# Redesigning a nanobody against a helix-turn-helix protein

The target is an IclR-type helix-turn-helix domain-containing protein from Myxococcota, and the sequence here may be just one domain of it.

Target: MTTHKRTTSEEAIALLGSVHELSRANLPIDLGVLAGRLGWGVGRVIRVLSHLEKKGLADRGRCRLSLAGLAVATMLEASRATAAA

The binder is a 124-residue nanobody, numbered sequentially along its chain and not by an antibody scheme.

Starting design: QVKLEESGGGLVQAGGSLRLSCAASERTFSNNAIAWFRQAPGAEREFVAVIILRYGVTYYADSVKGRFTISRDNAKVTVYLQMNNLKREDTAVYFCAVIDPRATEVRAEYVDYWGQGTQVTVSS

Predicted structure:
Amino acid sequence: MTTHKRTTSEEAIALLGSVHELSRANLPIDLGVLAGRLGWGVGRVIRVLSHLEKKGLADRGRCRLSLAGLAVATMLEASRATAAA
Amino acid sequence: QVKLEESGGGLVQAGGSLRLSCAASERTFSNNAIAWFRQAPGAEREFVAVIILRYGVTYYADSVKGRFTISRDNAKVTVYLQMNNLKREDTAVYFCAVIDPRATEVRAEYVDYWGQGTQVTVSS
């Protein structure tokens, strides 16, 4: 039986959120910073970031969200703020 | 080919309002980011507002926040820019533009297609 690593929705949401938070704070964003922040190995960051890029939500080379990724992150923040209230 | 047609420009007194329209083909409407830029004489084109059509999420330049609203009408395949409380510094040619939502910034160099522009002139 062959298994392979797939990116979960929770992982995608977490990475997307981390990139967004760092961008808004005008803080450095690179693979090491993201790995440290998420508690992931760098390989896991790369896999999840590549997944976001395939979905058109991130630019892996720049370690930045696309306009579409920013829109998704914004909507997710609004959902969390509403739920927390 | 993608076609963008702006309309609604004209002469308006300071404090007044105008609504610009950007009509687009159906194939480009829902899968894109649509932005408004403006260009004053002797200046570079500057970002005004953008809507990421799939999600309806909008962003504005600081200079227009609270005065301008970008919106869409899917039935008419049209994006609007409602401009309220117009000031003389808003005088410019206004362009609508298609941007691939995979771009990481809303800058002129990332625009795939430009409209021909519509003149907005704000007088005292």

The site on the target combines a helical stretch from Leu67 to Met75, which the nanobody's CDR2 loop faces, with the preceding residues from Gly56 to Ser66, which lie near CDR3. All structures and binding changes here are computed predictions, and none has been checked by measurement.

Each variant is built on and compared with the parent sequence, meaning the best design so far. Replacements are always in the binder.

## 1. A103G + Y110R

In CDR3, Ala103 makes a backbone-to-backbone hydrogen bond with target Leu67, and Tyr110 hydrogen-bonds to target Arg62. Is binding tighter or looser after A103G + Y110R?

Result: Neither, really, in the prediction, so the parent sequence stays. Gly103 keeps the backbone bond, which needs no side chain. Arg110 brings a like charge close to target Arg62, yet the pair carries no clear net cost.

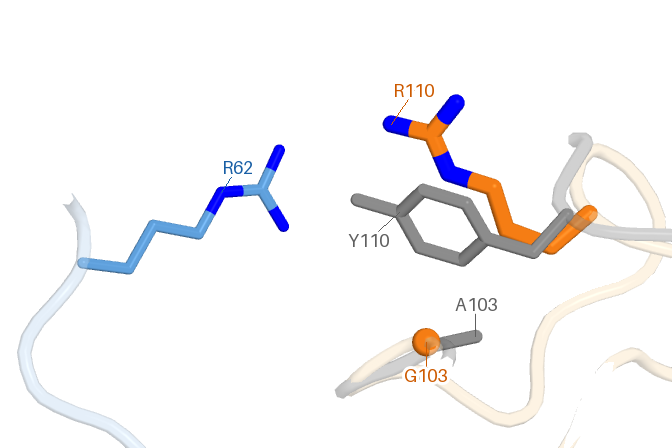
A103G + Y110R near target Arg62, with old side chains gray, new ones orange and target residues blue. These views use one predicted model apiece and draw its polar contacts as dashes; the description keeps to bonds found in a majority of the models.

## 2. I99E

Ile99 in CDR3 only grazes target Leu67. How does I99E alter the interaction?

Result: The predicted interaction is diminished. The variant has no reliable pose, so its contacts cannot be read. A charge may be unwelcome where a hydrophobic side chain sat.

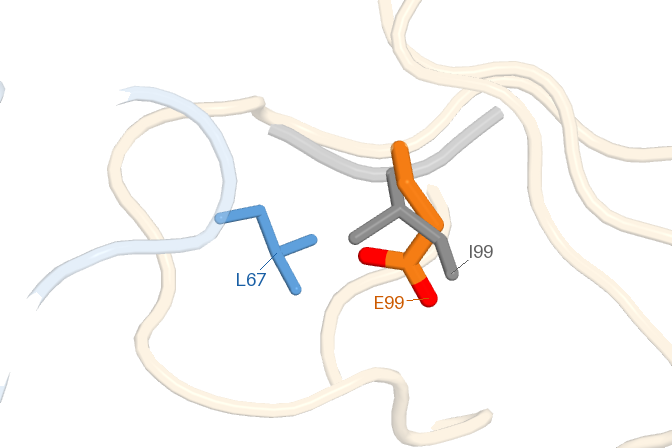
I99E beside target Leu67.

## 3. P101V

The backbone of Pro101 in CDR3 hydrogen-bonds to target Ser66, Leu67 and Ala68. Does the binder attach better after P101V?

Result: Yes, it is predicted to attach better, and this variant becomes the parent sequence. Val101 keeps the bonds to target Leu67 and Ala68 and adds packing against Ala68. That hydrophobic fit plausibly outweighs losing the Ser66 bond and binder Arg102's packing on target Gly56.

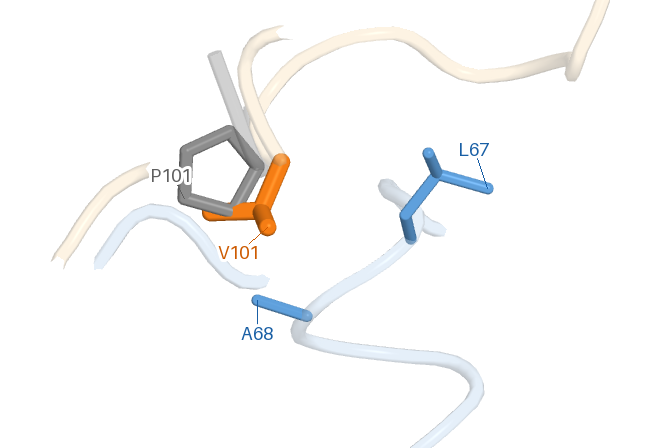
P101V with target Leu67 and Ala68.

## 4. R102Q

Arg102 now just brushes target Gly56 and Ser66. Does binding rise after R102Q?

Result: No, predicted binding falls. Gln102 makes the same faint contacts, and binder Ile99 even gains packing on target Leu67, so the contacts do not explain the loss.

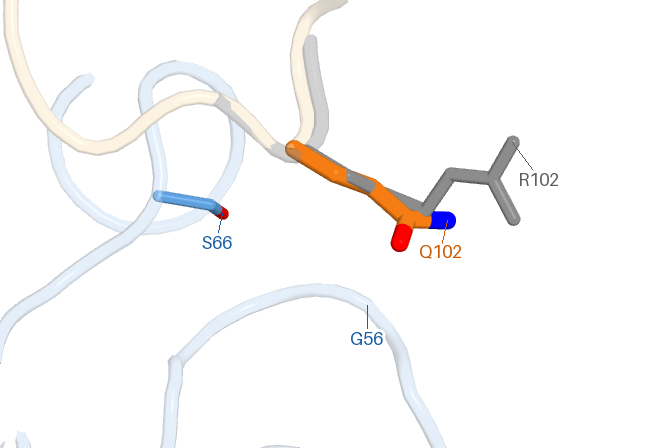
R102Q near target Gly56 and Ser66.

## 5. I52T + A103E

Ile52 in CDR2 rests on target Ala71, while Ala103 bonds to the backbone of target Leu67. Should I52T + A103E bind worse than the parent sequence?

Result: Yes, far worse by prediction, with no dependable pose. Threonine makes a hydrophobic contact more polar and glutamate adds a charge, and either could be responsible.

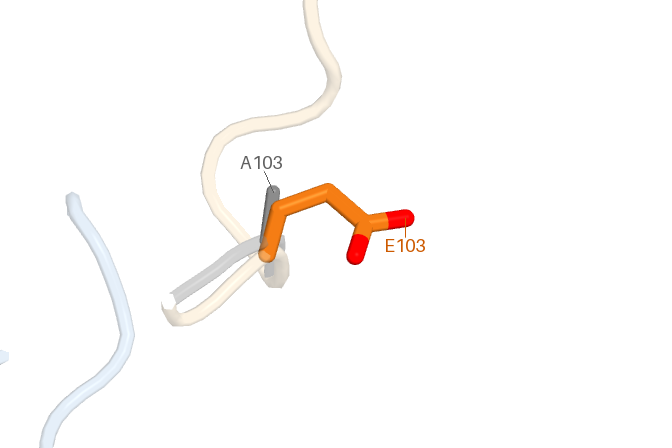
A103E, with no target residue near enough to draw.

## 6. Y59P

Binder Tyr59 in CDR2 lies against target Leu70 and hydrogen-bonds to its backbone and to target Thr74. Tighter or looser after Y59P?

Result: Much looser, as modelled. Pro59 still touches target Leu70, but both hydrogen bonds and the aromatic ring are gone. Proline may also distort the binder's backbone here.

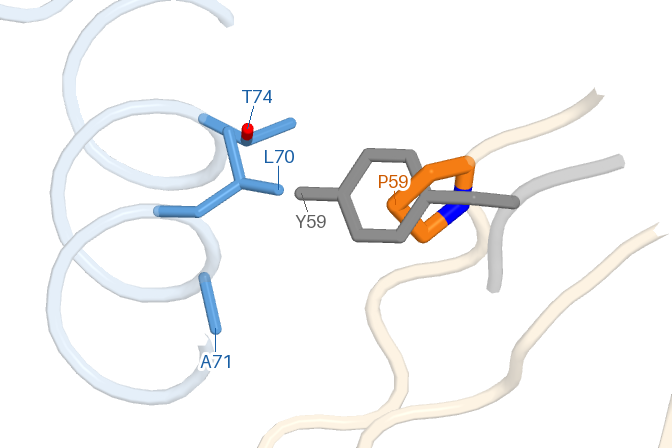
Y59P with target Leu70, Ala71 and Thr74.

## 7. I99G

Ile99 makes only glancing contact with target Leu67. What does I99G do to the interaction?

Result: The computed interaction is greatly diminished, and no convincing pose emerges. With so little direct contact to lose, the likelier explanation is that isoleucine supports the shape of CDR3.

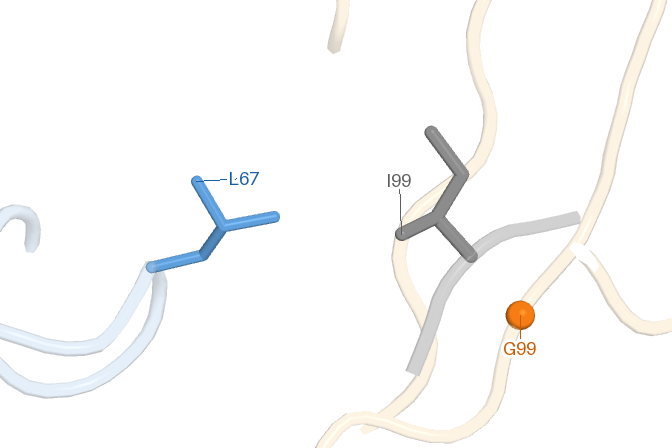
I99G overlaid on the parent pose, beside target Leu67.

## 8. D100W + T104N

In CDR3, Asp100 skims target Leu67, while Thr104 sits against target Asp59 and Arg64 and hydrogen-bonds to Arg62. Does D100W + T104N help the binder attach?

Result: No, it is expected to attach far less well, and its pose is uncertain. Tryptophan could crowd the loop, or asparagine could fit poorly in threonine's place.

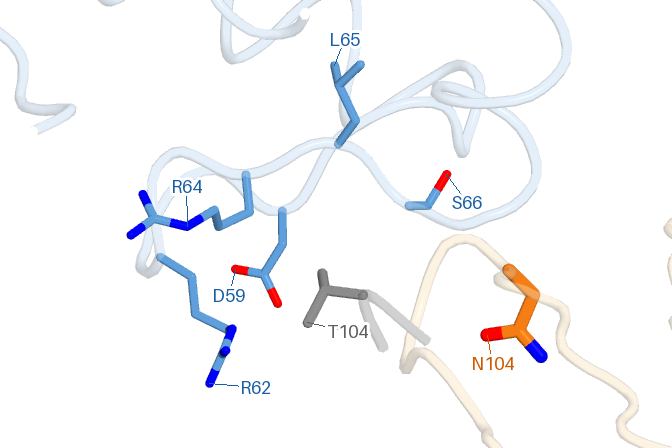
T104N overlaid on the parent pose, with target Asp59, Arg62 and Arg64.

## 9. V101I

Val101 bonds to the backbone of target Leu67 and Ala68 and nestles against Ala68. Does binding rise with V101I?

Result: No, predicted binding stays flat, and valine is kept. Ile101 makes the same contacts, suggesting that either branched hydrophobic side chain will serve.

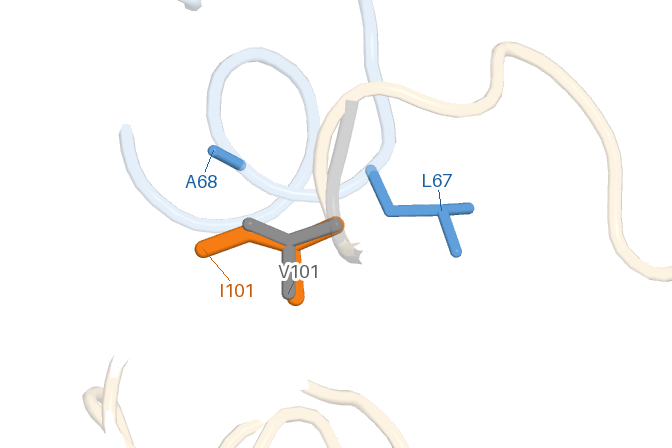
V101I with target Leu67 and Ala68.

## 10. I52Y

Ile52 presses against target Ala71. Should I52Y bind worse than the parent sequence?

Result: Yes, it is predicted to bind far worse, and it cannot be placed with confidence. A tyrosine ring is probably too bulky this close to the target helix.

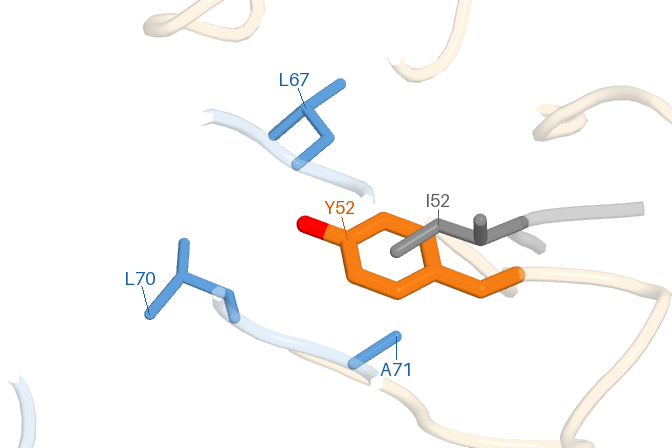
I52Y with target Leu67, Leu70 and Ala71.

## 11. Y59F + A103R

Binder Tyr59 packs against target Leu70 and hydrogen-bonds to Leu70 and Thr74, while Ala103 holds the backbone of target Leu67. Is binding tighter or looser after Y59F + A103R?

Result: Much tighter in the prediction, making this the new parent sequence. Phe59 keeps the packing without the hydrogen bonds, and Arg103 keeps the backbone bond. Binder Thr104 loses its hydrogen bond to target Arg62.

These contacts do not explain the gain, and neither replacement can be credited alone. They do suggest that proline's earlier cost came more from the missing ring or an altered backbone than from lost hydrogen bonds.

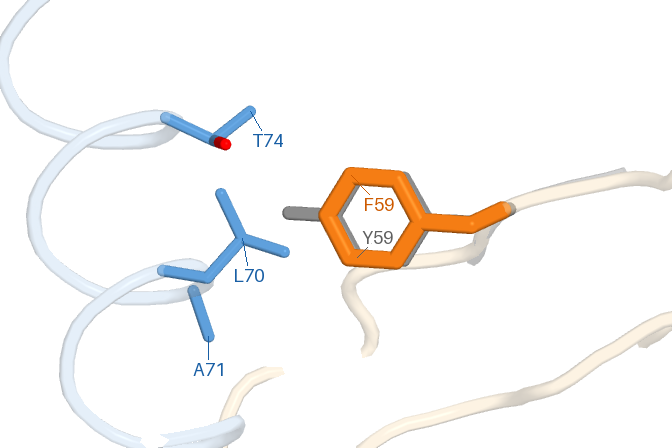
Y59F with target Leu70, Ala71 and Thr74.

## 12. A33W + Y55H

Ala33 in CDR1 is at the fringe of target Leu67, and Tyr55 in CDR2 covers target Ala71, Val72 and Met75. How does A33W + Y55H change the interaction?

Result: The modelled interaction is greatly diminished, with no trustworthy pose. Tryptophan may not fit in alanine's space, or the smaller, more polar histidine may cover the hydrophobic patch poorly.

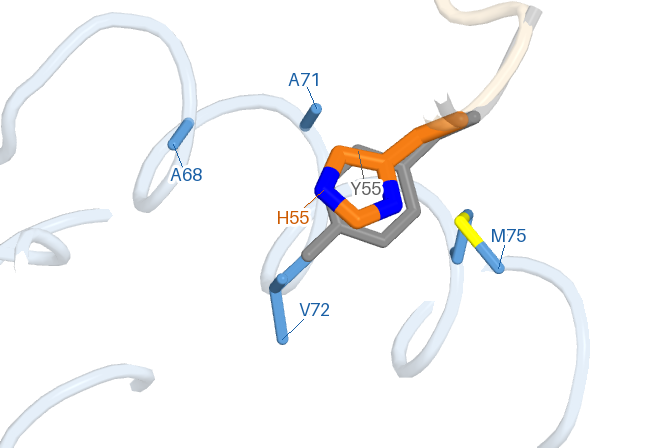
Y55H overlaid on the parent pose, with target Ala68, Ala71, Val72 and Met75.

## 13. E105I

Glu105 in CDR3 hardly reaches target Leu67. Does the binder attach better with E105I?

Result: No, it is predicted to attach less well. Ile105 is just as peripheral, so the added hydrophobic surface finds no new packing. The contacts leave the drop unexplained.

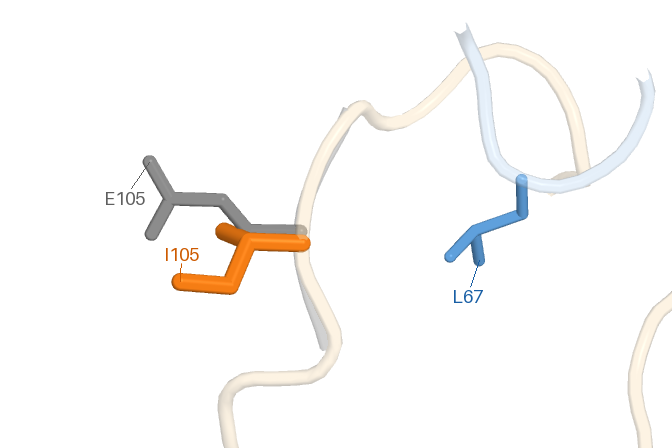
E105I beside target Leu67.

## 14. I99M + R102G

Ile99 lightly touches target Leu67, as Arg102 does target Gly56 and Ser66. Does binding rise after I99M + R102G?

Result: No, computed binding falls steeply. Met99 packs against target Leu67, while Gly102 retains only a faint contact with Ser66. Both positions have already proved sensitive alone, so either replacement might unsettle the loop.

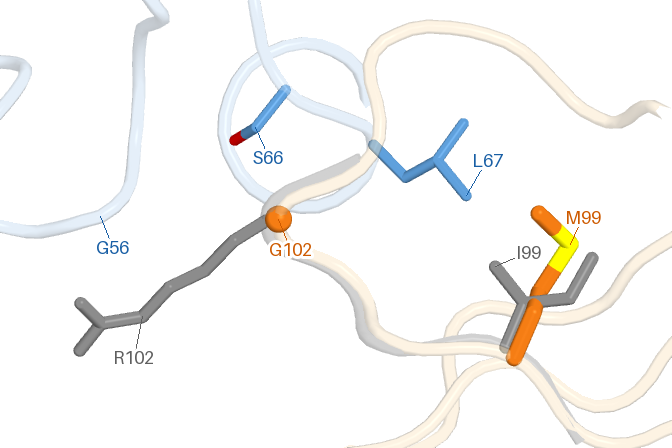
I99M + R102G with target Gly56, Ser66 and Leu67.

## 15. Y55W

Tyr55 lies across target Ala71, Val72 and Met75. Should Y55W bind worse than the parent sequence?

Result: No, about the same by prediction, so tyrosine stays. Trp55 covers that patch and also reaches target Ala68. Either large aromatic ring appears sufficient.

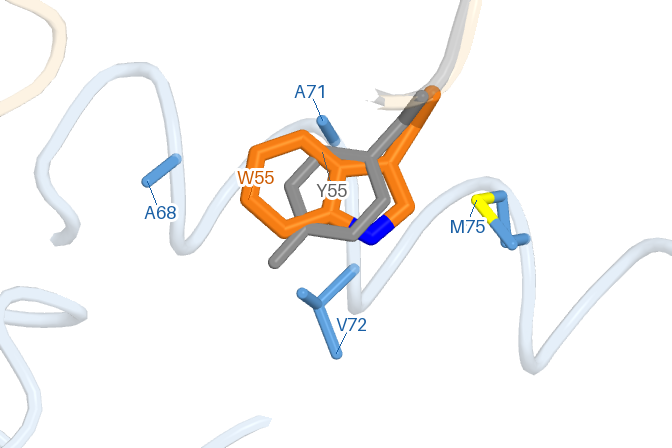
Y55W with target Ala68, Ala71, Val72 and Met75.

## 16. R103W + T104Y

Arg103 bonds to the backbone of target Leu67, and Thr104 tucks against target Asp59, Arg62 and Arg64. Tighter or looser after R103W + T104Y?

Result: Far looser, as computed. The backbone bond survives, but Tyr104 no longer packs on target Asp59, and binder Ile52 loses its packing on target Leu67. Two large neighboring rings may shift how the binder sits.

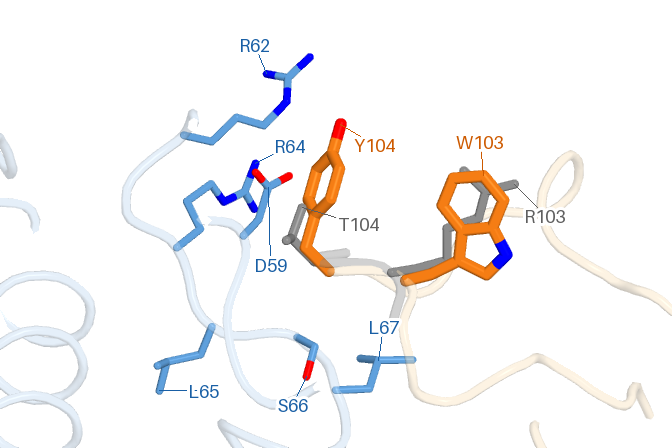
R103W + T104Y with target Asp59, Arg62, Arg64 and Leu67.

## 17. D100S + R103I

Asp100 is marginally in contact with target Leu67, whose backbone Arg103 binds. What happens to the interaction with D100S + R103I?

Result: It is predicted to weaken greatly. Ser100 remains marginal, and Ile103 keeps the bond and packs on target Leu67, while binder Ile52 loses that packing. Isoleucine may be competing for Leu67, though losing the aspartate could equally matter.

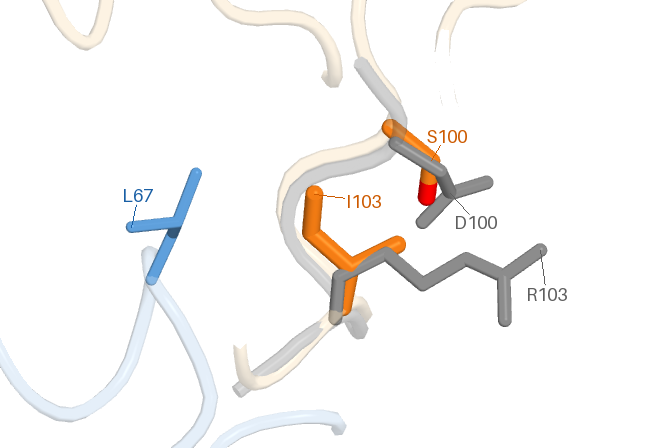
D100S + R103I beside target Leu67.

## 18. E105G + V106A

In CDR3, Glu105 grazes target Leu67 and Val106 packs against it. Does the binder attach better after E105G + V106A?

Result: No, predicted attachment is about as before, and the parent sequence stays. Both new residues scarcely meet target Leu67, but binder Ile99 now packs there, perhaps compensating.

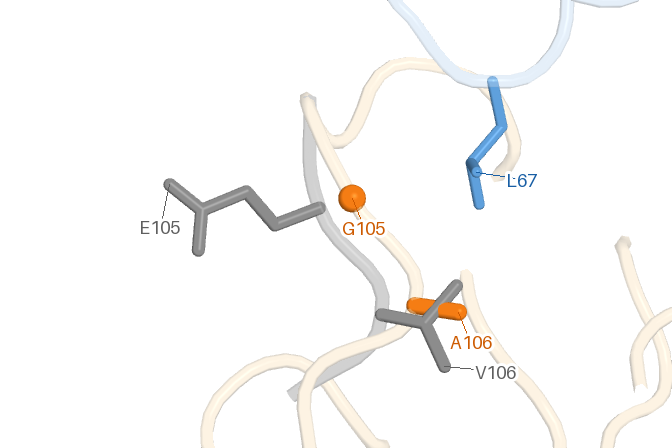
E105G + V106A beside target Leu67.

## What this target wants

The best design is variant 11, carrying Y59F + P101V + A103R. It is predicted to bind far better than the starting design, with moderate confidence in the modelled interface.

Final design: QVKLEESGGGLVQAGGSLRLSCAASERTFSNNAIAWFRQAPGAEREFVAVIILRYGVTFYADSVKGRFTISRDNAKVTVYLQMNNLKREDTAVYFCAVIDVRRTEVRAEYVDYWGQGTQVTVSS

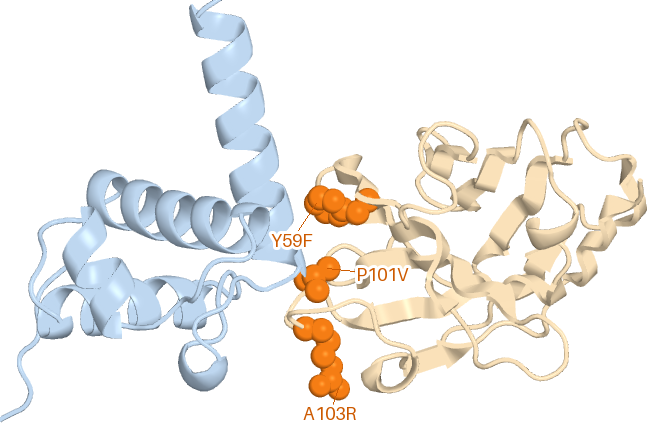
The final complex, with the target pale blue, the binder pale orange and side chains that differ from the start as orange spheres.

The predictions favor hydrophobic cover for the target helix. In the binder's CDR2, that means Ile52 on target Leu67 and Ala71, tyrosine or tryptophan at 55 over Ala71, Val72 and Met75, and an aromatic ring at 59 on Leu70. Binder Val57, never varied, adds packing on target Ala71, Thr74 and Met75.

In CDR3, they favor backbone hydrogen bonds from positions 101 and 103 to the start of that helix, with valine or isoleucine at 101 against target Ala68. Arg103 is best kept together with Phe59, and the compact Thr104 suits target Asp59, Arg62 and Arg64. Binder Ile99 and Arg102 are worth keeping despite their slight contacts, as is Asp100, though it was only changed in pairs.

The predictions argue against tyrosine at binder position 52, proline at 59, glutamate or glycine at 99, glutamine at 102, isoleucine at 105, and paired bulky rings at 103 and 104. An extra contact with target Leu67 is not, by itself, a sign of better predicted binding.